Q: What is the target?

A: FliW, a flagellar assembly protein from Gemmatimonas sp., paired here with a nanobody. All structures and binding outcomes come from computation, not experiment.

Q: These are the sequences, each numbered sequentially along its chain.

Target: MNSIAMDAVSAHAVPDDVAIDVQFPMPLWGIPHARTYALRPASREGVWWLQSHEEPVTTFVLADPFVVEPSYAIDLGEKEKASLRATSADDVIALVILTLPAGPVQPVTGNFRAPVVINLRAGLGLQVVNRDESQHLTRPVSLGAYPLRHDGMAAPATDG

Starting nanobody: QVQLVESGGGLVQAGGSLRLSCAASGYTSSITTMGWFRQAPGKEREGVAAMLIVLDYPLYADSVKGRFTISRDKGKNTVYLQMDSLKPEDTATYYCAAITSDSEDYEYTQWGQGTQVTVSS

The two are predicted to dock like this:
Amino acid sequence: MNSIAMDAVSAHAVPDDVAIDVQFPMPLWGIPHARTYALRPASREGVWWLQSHEEPVTTFVLADPFVVEPSYAIDLGEKEKASLRATSADDVIALVILTLPAGPVQPVTGNFRAPVVINLRAGLGLQVVNRDESQHLTRPVSLGAYPLRHDGMAAPATDG
Amino acid sequence: QVQLVESGGGLVQAGGSLRLSCAASGYTSSITTMGWFRQAPGKEREGVAAMLIVLDYPLYADSVKGRFTISRDKGKNTVYLQMDSLKPEDTATYYCAAITSDSEDYEYTQWGQGTQVTVSS
């Protein structure tokens, strides 16, 4: 069995927010035992937690690649659209899996070559290969690029 | 535009504990990561721990895992480094550092002046 342990993060960091269930007809690469995940928003827009329901519990952080690369695009074939129950690109979102560094001086990176595509309304997900060969398996990602939640940020707590 | 001030250093016996604080001021909404670095005389500066503020997620160097804990005060712009089971080789000047959202990469561009930690046998 292959392992993607360096992409996974500690489950105890996952927020206790309302989850969207997402089923993967084909398992995520390297995680053959898990087909069902909970998707929860992180504290910033465009950043999500994805956590398997199956054991061993596997947790990922996903990020919207369009935020850091506005020209980012994916092409879905007809079989991929059918697997996602999608009729157009507007039915899905693309998210990249982030790898958190092992220590304090390495960057967060994202897999822009193999995004996770999700139809949120249907609750279906699929990992696909981006055919754009300029996209990289490990690309530094600045988490500061992701917007703070607007409704909660009108007056940040400042007793400083 | 961001100022960092460390406190909490001092002299402690091996096996003891210290808690360092780093208070941030200025344009603190731009901070995405706060970290602790240390440098002993004649050695290169090394990363010790960091808090990814966006994810509220701690990172540690292998040499301090299980002994040091980074945390932050939600609502204040302060991070703490709880250092337990201290060893003489932890003796160093400890610096607080920050990555801001205007950094081109993950580079720490904001630094404090440092606080001395000395661990005696």
């Amino acid at each position: 069995m292959n392992s993607i342990a360096m992409d996974a993060v500690s489950a105890h960091a996952v927020p206790d927010d309302v989850a969207i269930d997402v089923q993967f007809p084909m398992p995520l690469w390297g995680i053959p035992h898990a087909r069902t995940y909970a998707l929860r928003p992180a504290s910033r827009e465009g950043v999500w937690w994805l956590q398997s329901h199956e054991e061993p519990v596997t947790t990922f952080v996903l990020a919207d690649p369009f935020v850091v690369e506005p020209s980012y695009a994916i092409d879905l074939g007809e079989k991929e659209k059918a697997s996602l129950r999608a009729t157009s690109a507007d039915d899905v979102i693309a998210l990249v899996i982030l790898t958190l560094p092992a220590g304090p001086v390495q960057p967060v990176t994202g897999n822009f070559r193999a995004p996770v595509v999700i139809n949120l309304r249907a609750g279906l997900g699929l990992q696909v290969v981006n055919r754009d060969e300029s996209q990289h398996l490990t690309r530094p990602v600045s988490l500061g690029a992701y917007p703070l939640r607007h409704d909660g940020m009108a007056a940040p707590a400042t007793d400083g | 535009q961001v100022q960092l001030v460390e406190s909490g250093g001092g002299l402690v016996q091996a096996g003891g504990s210290l808690r360092l604080s780093c208070a941030a001021s200025g344009y603190t909404s731009s901070i995405t990561t706060m970290g602790w670095f240390r440098q002993a005389p004649g050695k290169e500066r090394e990363g010790v721990a960091a808090m990814l503020i966006v994810l509220d997620y701690p990172l540690y160097a292998d040499s301090v895992k299980g002994r040091f804990t980074i945390s932050r005060d939600k609502g204040k712009n302060t991070v703490y480094l709880q250092m337990d089971s201290l060893k003489p080789e932890d003796t160093a000047t400890y610096y607080c550092a920050a990555i801001t959202s205007d950094s081109e990469d993950y580079e720490y561009t904001q630094w404090g002046q440092g606080t001395q930690v000395t661990v005696s046998s």

Where is the site?

A: It spans the target's strand residues Trp49 and Val61, loop residues Ser43, Arg44 and Leu100 to Pro107, and helical Leu143 and Gly144.

Q: The nanobody's Thr32, in CDR1, rests on target Gly144, and Tyr106, in CDR3, on target Pro107. Where does T32A/Y106G land relative to the starting design?

A: Above it in the predictions, so it becomes the parent. Ala32 grazes target Leu143 and Gly144, while Gly106 has no steady partner. Less bulk may ease the fit, but neither substitution can be credited alone.

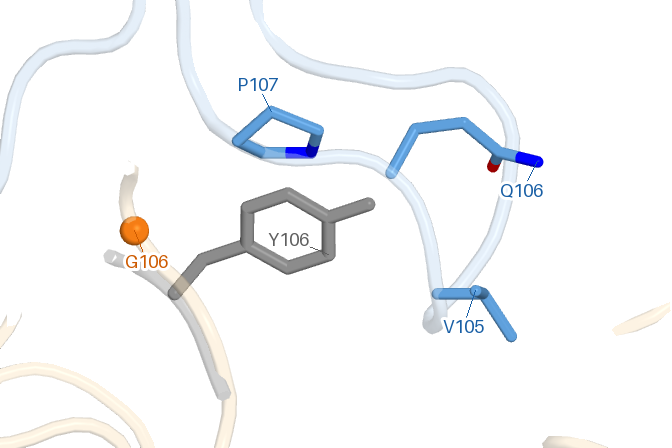
Y106G near target Val105, Gln106 and Pro107, with the old side chain gray, the new one orange and target residues blue. Throughout, dashed lines are the polar contacts of just the one model drawn; only those that persist from model to model count as bonds in the text.

Q: In CDR2, Leu55 sits against target Trp49, Val61, Leu100 and Leu143, and Leu59 against target Pro101, Gly103 and Pro104. Does L55Y/L59T lose affinity?

A: Yes, the predicted loss is large. Tyr55 keeps those partners and hydrogen-bonds to target Leu62's backbone, Thr59 trades Pro104 for Ala102, and the nanobody's Leu52 gains target Pro101. Either new hydroxyl may suit these nonpolar surroundings poorly.

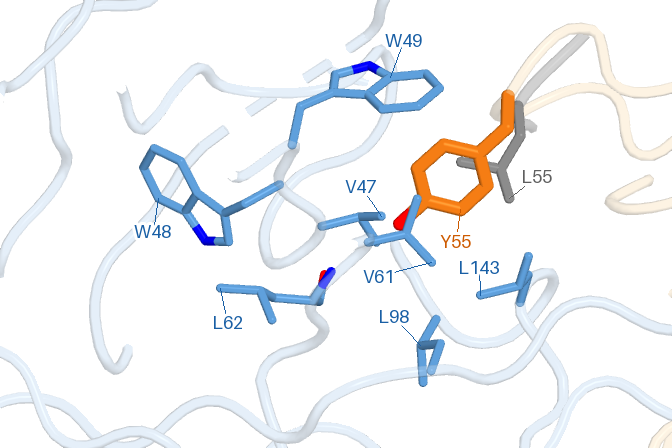
L55Y among target Trp49, Val61, Leu62 and Leu143.

Q: Also in CDR2, Ala50 meets target Pro104 and Asp56 brushes target Ala13. Is A50V/D56Y tolerated?

A: No, predicted affinity falls. Both larger residues keep the same partners, so the contacts don't explain it.

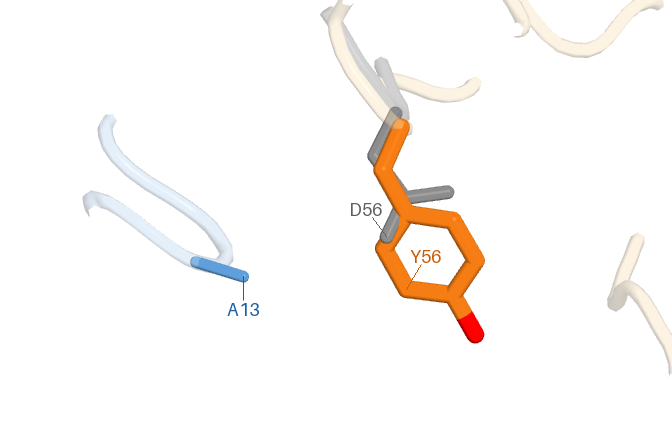
D56Y beside target Ala13.

Q: Asp105, in CDR3, just reaches target Pro107 and Pro140. Suppose D105E is introduced: what happens to binding?

A: Probably little, and the parent stays. Glu105 has no lasting contact, suggesting those light touches contribute little.

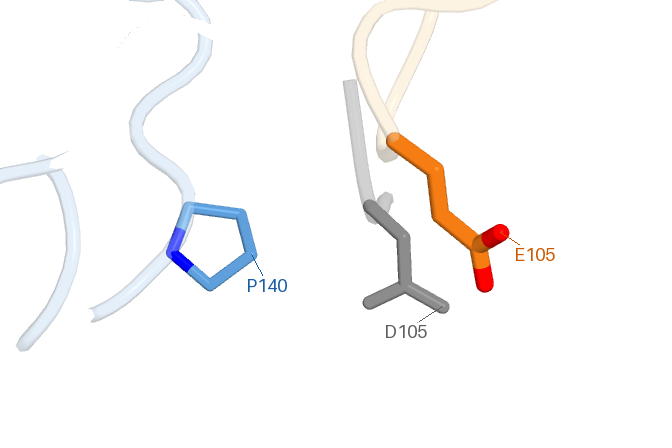
D105E near target Pro140.

Q: Leu59 lies along target Pro101, Gly103 and Pro104, and CDR3's Ser101 against target Gly144. Where does L59V/S101L land?

A: Far below the parent in predicted binding, although the partners are unchanged. Shorter valine may cover the loop less well, or leucine may crowd Gly144.

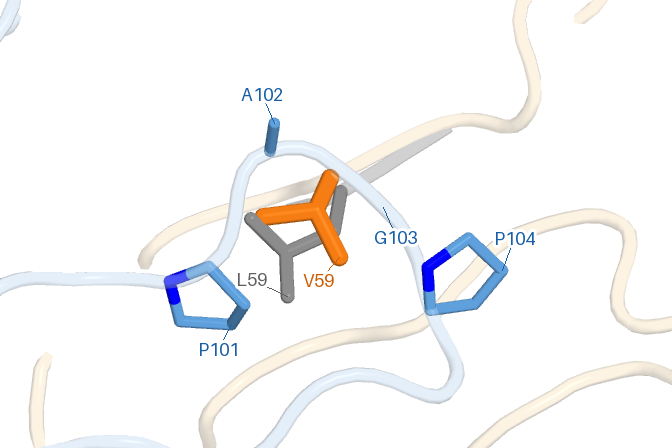
L59V along target Pro101 to Pro104.

Q: In CDR3, Gly106 has no steady partner, and Tyr108 hydrogen-bonds to target Pro104's backbone. Does G106F/Y108L lose affinity?

A: Yes, by a wide predicted margin. Neither new residue holds onto the target, though the nanobody's Ser101 gains a hydrogen bond to target Ser142. Losing tyrosine's bond is a plausible cause, but Phe106 may share the blame.

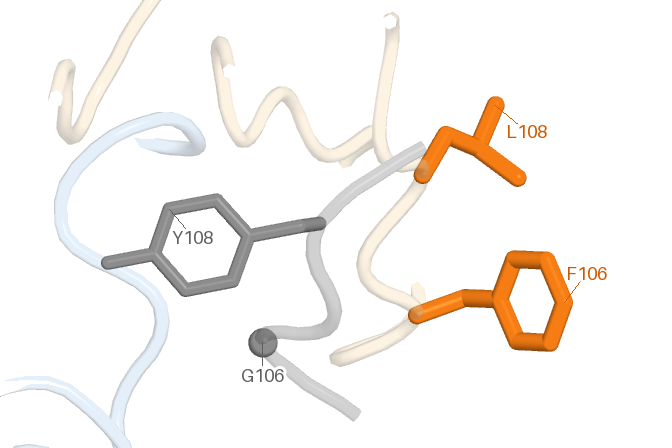
Y108L and G106F, with the old binder laid onto the new pose and no target residue close enough to draw.

Q: Ala32 lightly touches target Leu143 and Gly144. Is A32Y tolerated?

A: No, modelled affinity drops. Tyr32 presses on target Arg44 and Gly144, and the nanobody shifts, perhaps to make room for the ring.

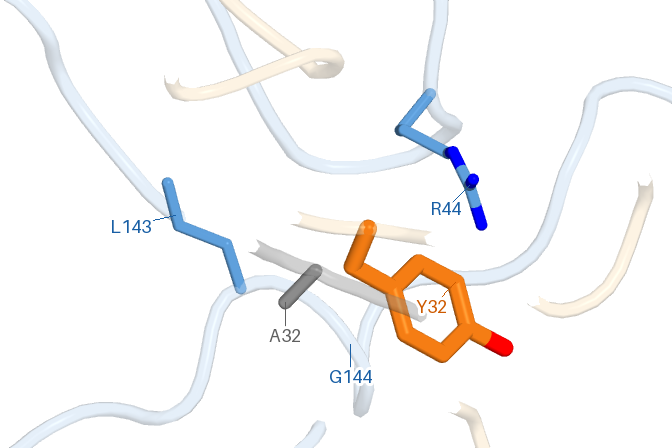
A32Y near target Arg44, Leu143 and Gly144.

Q: CDR2's Val54 leans on target Arg44 and Leu143 and makes a backbone hydrogen bond to target Ser43. What would V54W do?

A: Binding is expected to weaken sharply. Trp54 adds target Val47 and Val61, but the hydrogen bond goes and the pose moves. The indole seems too large here.

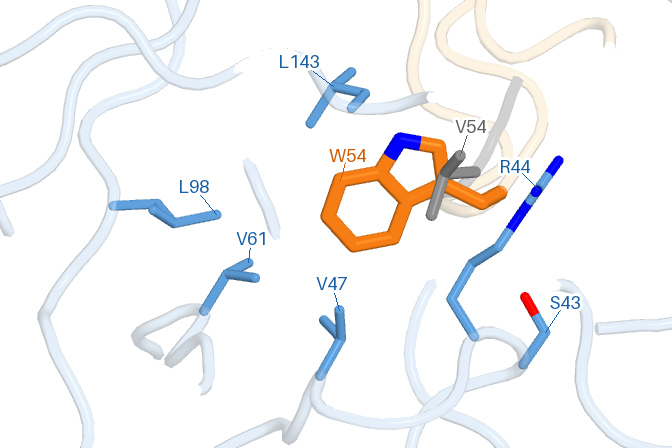
V54W among target Ser43, Arg44, Val47, Val61 and Leu143.

Q: In CDR3, Ser101 contacts target Gly144 and Ser103 skims target Ser142. Where does S101T/S103Q land?

A: Below the parent, as modelled. The contacts stay the same and offer no clear explanation, though both side chains grow.

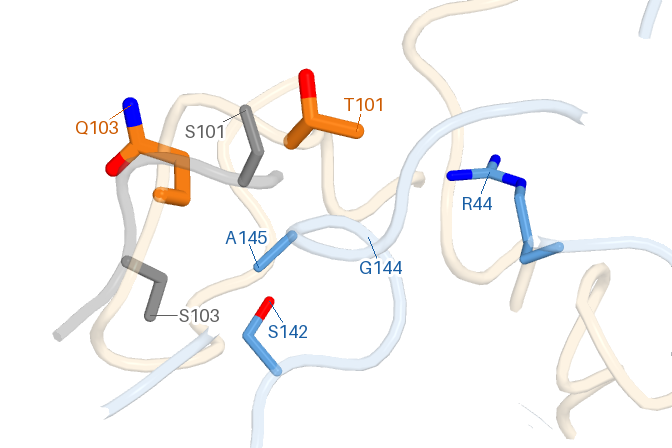
S101T/S103Q near target Ser142, Gly144 and Ala145.

Q: Back to Ala32, at the edge of target Leu143 and Gly144. Does A32F lose affinity?

A: Yes, a loss is predicted, even though Phe32 sits more fully against both. Since tyrosine also loses, ring bulk is a likelier problem than its hydroxyl.

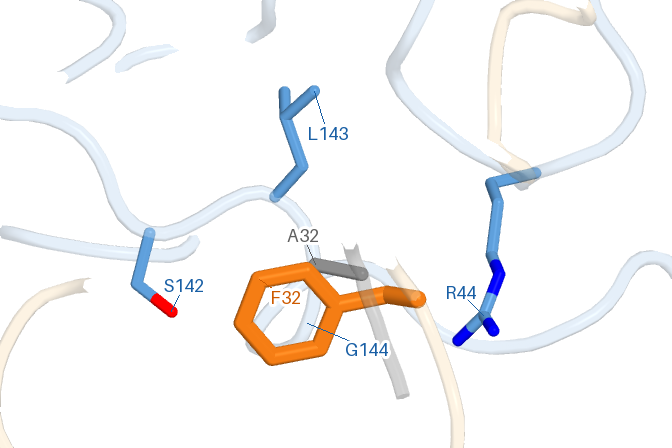
A32F beside target Leu143 and Gly144.

Q: Val54 touches target Ser43, Arg44 and Leu143, while CDR3's Thr100 grazes target Ser142. Is V54P/T100S tolerated?

A: No, computed affinity declines. Every contact survives, including the bond to Ser43, so the cause is unclear. Proline might strain CDR2.

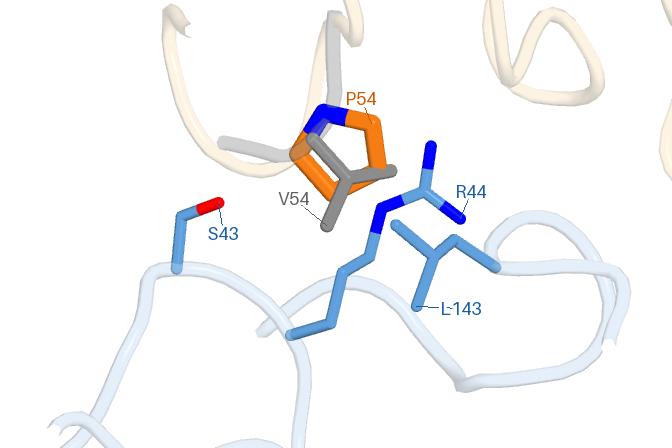
V54P near target Ser43, Arg44 and Leu143.

Q: Leu55 nestles among target Trp49, Val61, Leu100 and Leu143. Suppose it alone changes, as L55F?

A: Predicted binding improves, making this the new parent. Phe55 keeps all four partners and adds target Val47, probably filling the hydrophobic pocket better. Elsewhere, the nanobody's Ser29 gains target Leu148 and Asp105 settles on target Pro140, while Val54 loses its bond to Ser43. The earlier Tyr55 variant therefore probably suffers from its hydroxyl or from L59T, rather than from the ring.

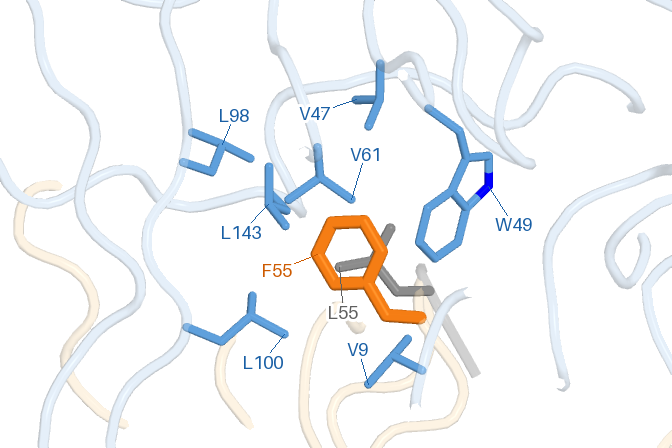
L55F among target Val47, Trp49, Val61, Leu100 and Leu143.

Q: CDR1's Ser29 contacts target Leu148 and makes a backbone hydrogen bond to target Arg44, and Asp105 rests on target Pro140. Where does S29F/D105W land?

A: On par in the predictions, so the parent stays. Both keep their contacts and Trp105 adds target Arg139, but the nanobody's Thr100 loses a backbone bond to target Ser142, and Ser101 leaves Gly144. Gains and losses may cancel.

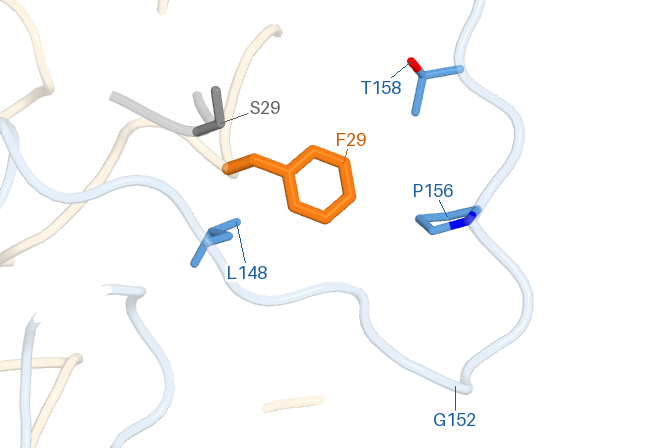
S29F near target Leu148, Gly152 and Pro156.

Q: Leu52, in CDR2, sits against target Leu100 and Val108. Does L52Y lose affinity?

A: Yes, heavily, by prediction. No reliable pose emerges, so new contacts can't be assigned. Tyrosine may be too big or too polar for this spot.

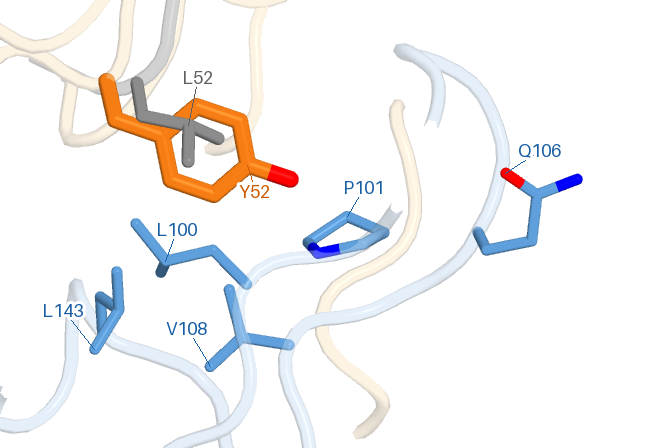
L52Y near target Leu100, Pro101 and Val108.

Q: Ser103 now makes a backbone hydrogen bond to target Ser142. Is S103H tolerated?

A: No, predicted affinity is lower. His103 only brushes Ser142, the pose shifts, and the nanobody loses Thr100's bond to Ser142, Ser29's contact with Leu148 and Asp105's with Pro140. A larger residue may unseat CDR3.

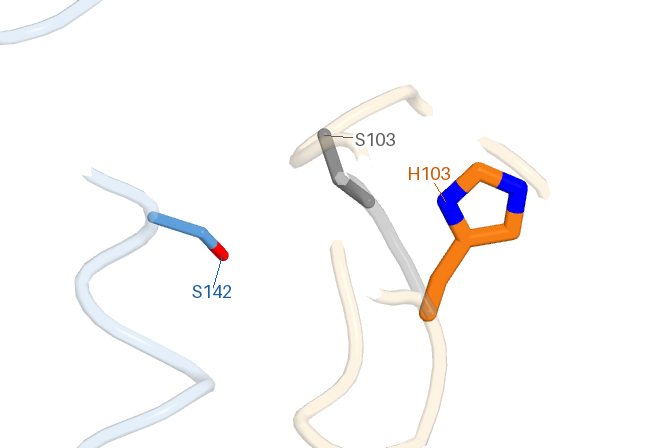
S103H beside target Ser142.

Q: Thr100 also makes a backbone hydrogen bond to target Ser142. What would T100H do?

A: It would probably weaken binding. His100 keeps the bond, and the nanobody's Ser29 leaves target Leu148, which is little to explain the decline.

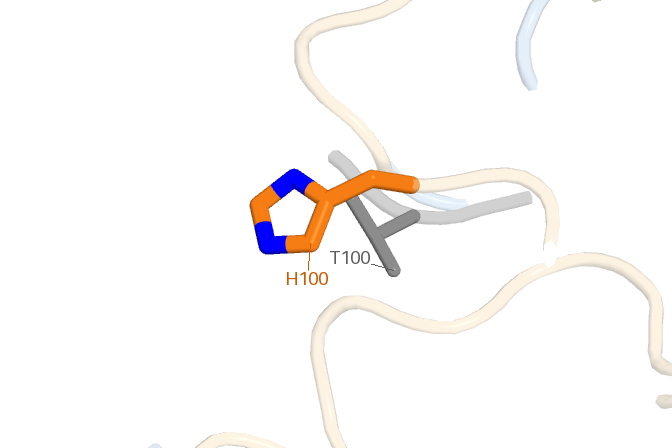
T100H, with no target residue close enough to draw.

Q: Which design comes out best overall?

A: T32A/L55F/Y106G, predicted to bind better than the start, with a confidently modelled interface.

Its sequence: QVQLVESGGGLVQAGGSLRLSCAASGYTSSIATMGWFRQAPGKEREGVAAMLIVFDYPLYADSVKGRFTISRDKGKNTVYLQMDSLKPEDTATYYCAAITSDSEDGEYTQWGQGTQVTVSS

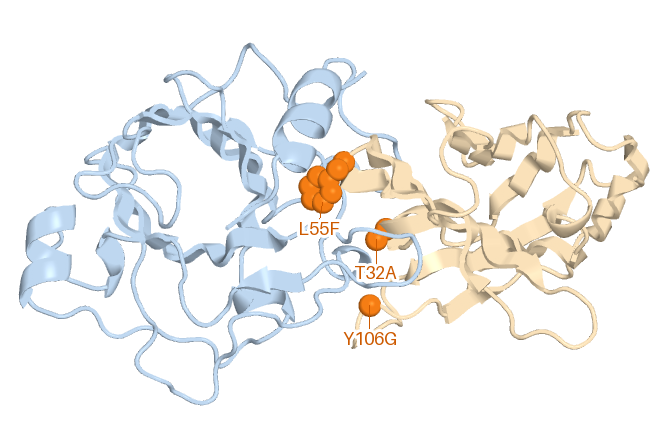
The final complex, with the target pale blue, the binder pale orange and side chains that differ from the start as orange spheres.

Q: What does this target want from a binder?

A: The predictions favor a hydrophobic CDR2. Phe55 fills the pocket of target Val47, Trp49, Val61, Leu100 and Leu143, flanked by modestly sized Val54 and Leu52. Leu59, Ala50, Tyr57 and framework Phe37 cover the target loop from Leu100 to Val105, where Tyr108 supplies a hydrogen bond.

Near target Ser142 to Gly144, they favor small residues: Ala32, Thr100, Ser101 and Ser103. Backbone hydrogen bonds tie CDR3 to Ser142 and CDR1 to Arg44. Nanobody positions 29 and 105 appear permissive.

They disfavor bulky rings at 32, 52, 54, 100 and 103. Shortening Leu59 or replacing Tyr108 also looks risky, though that evidence comes only from paired substitutions.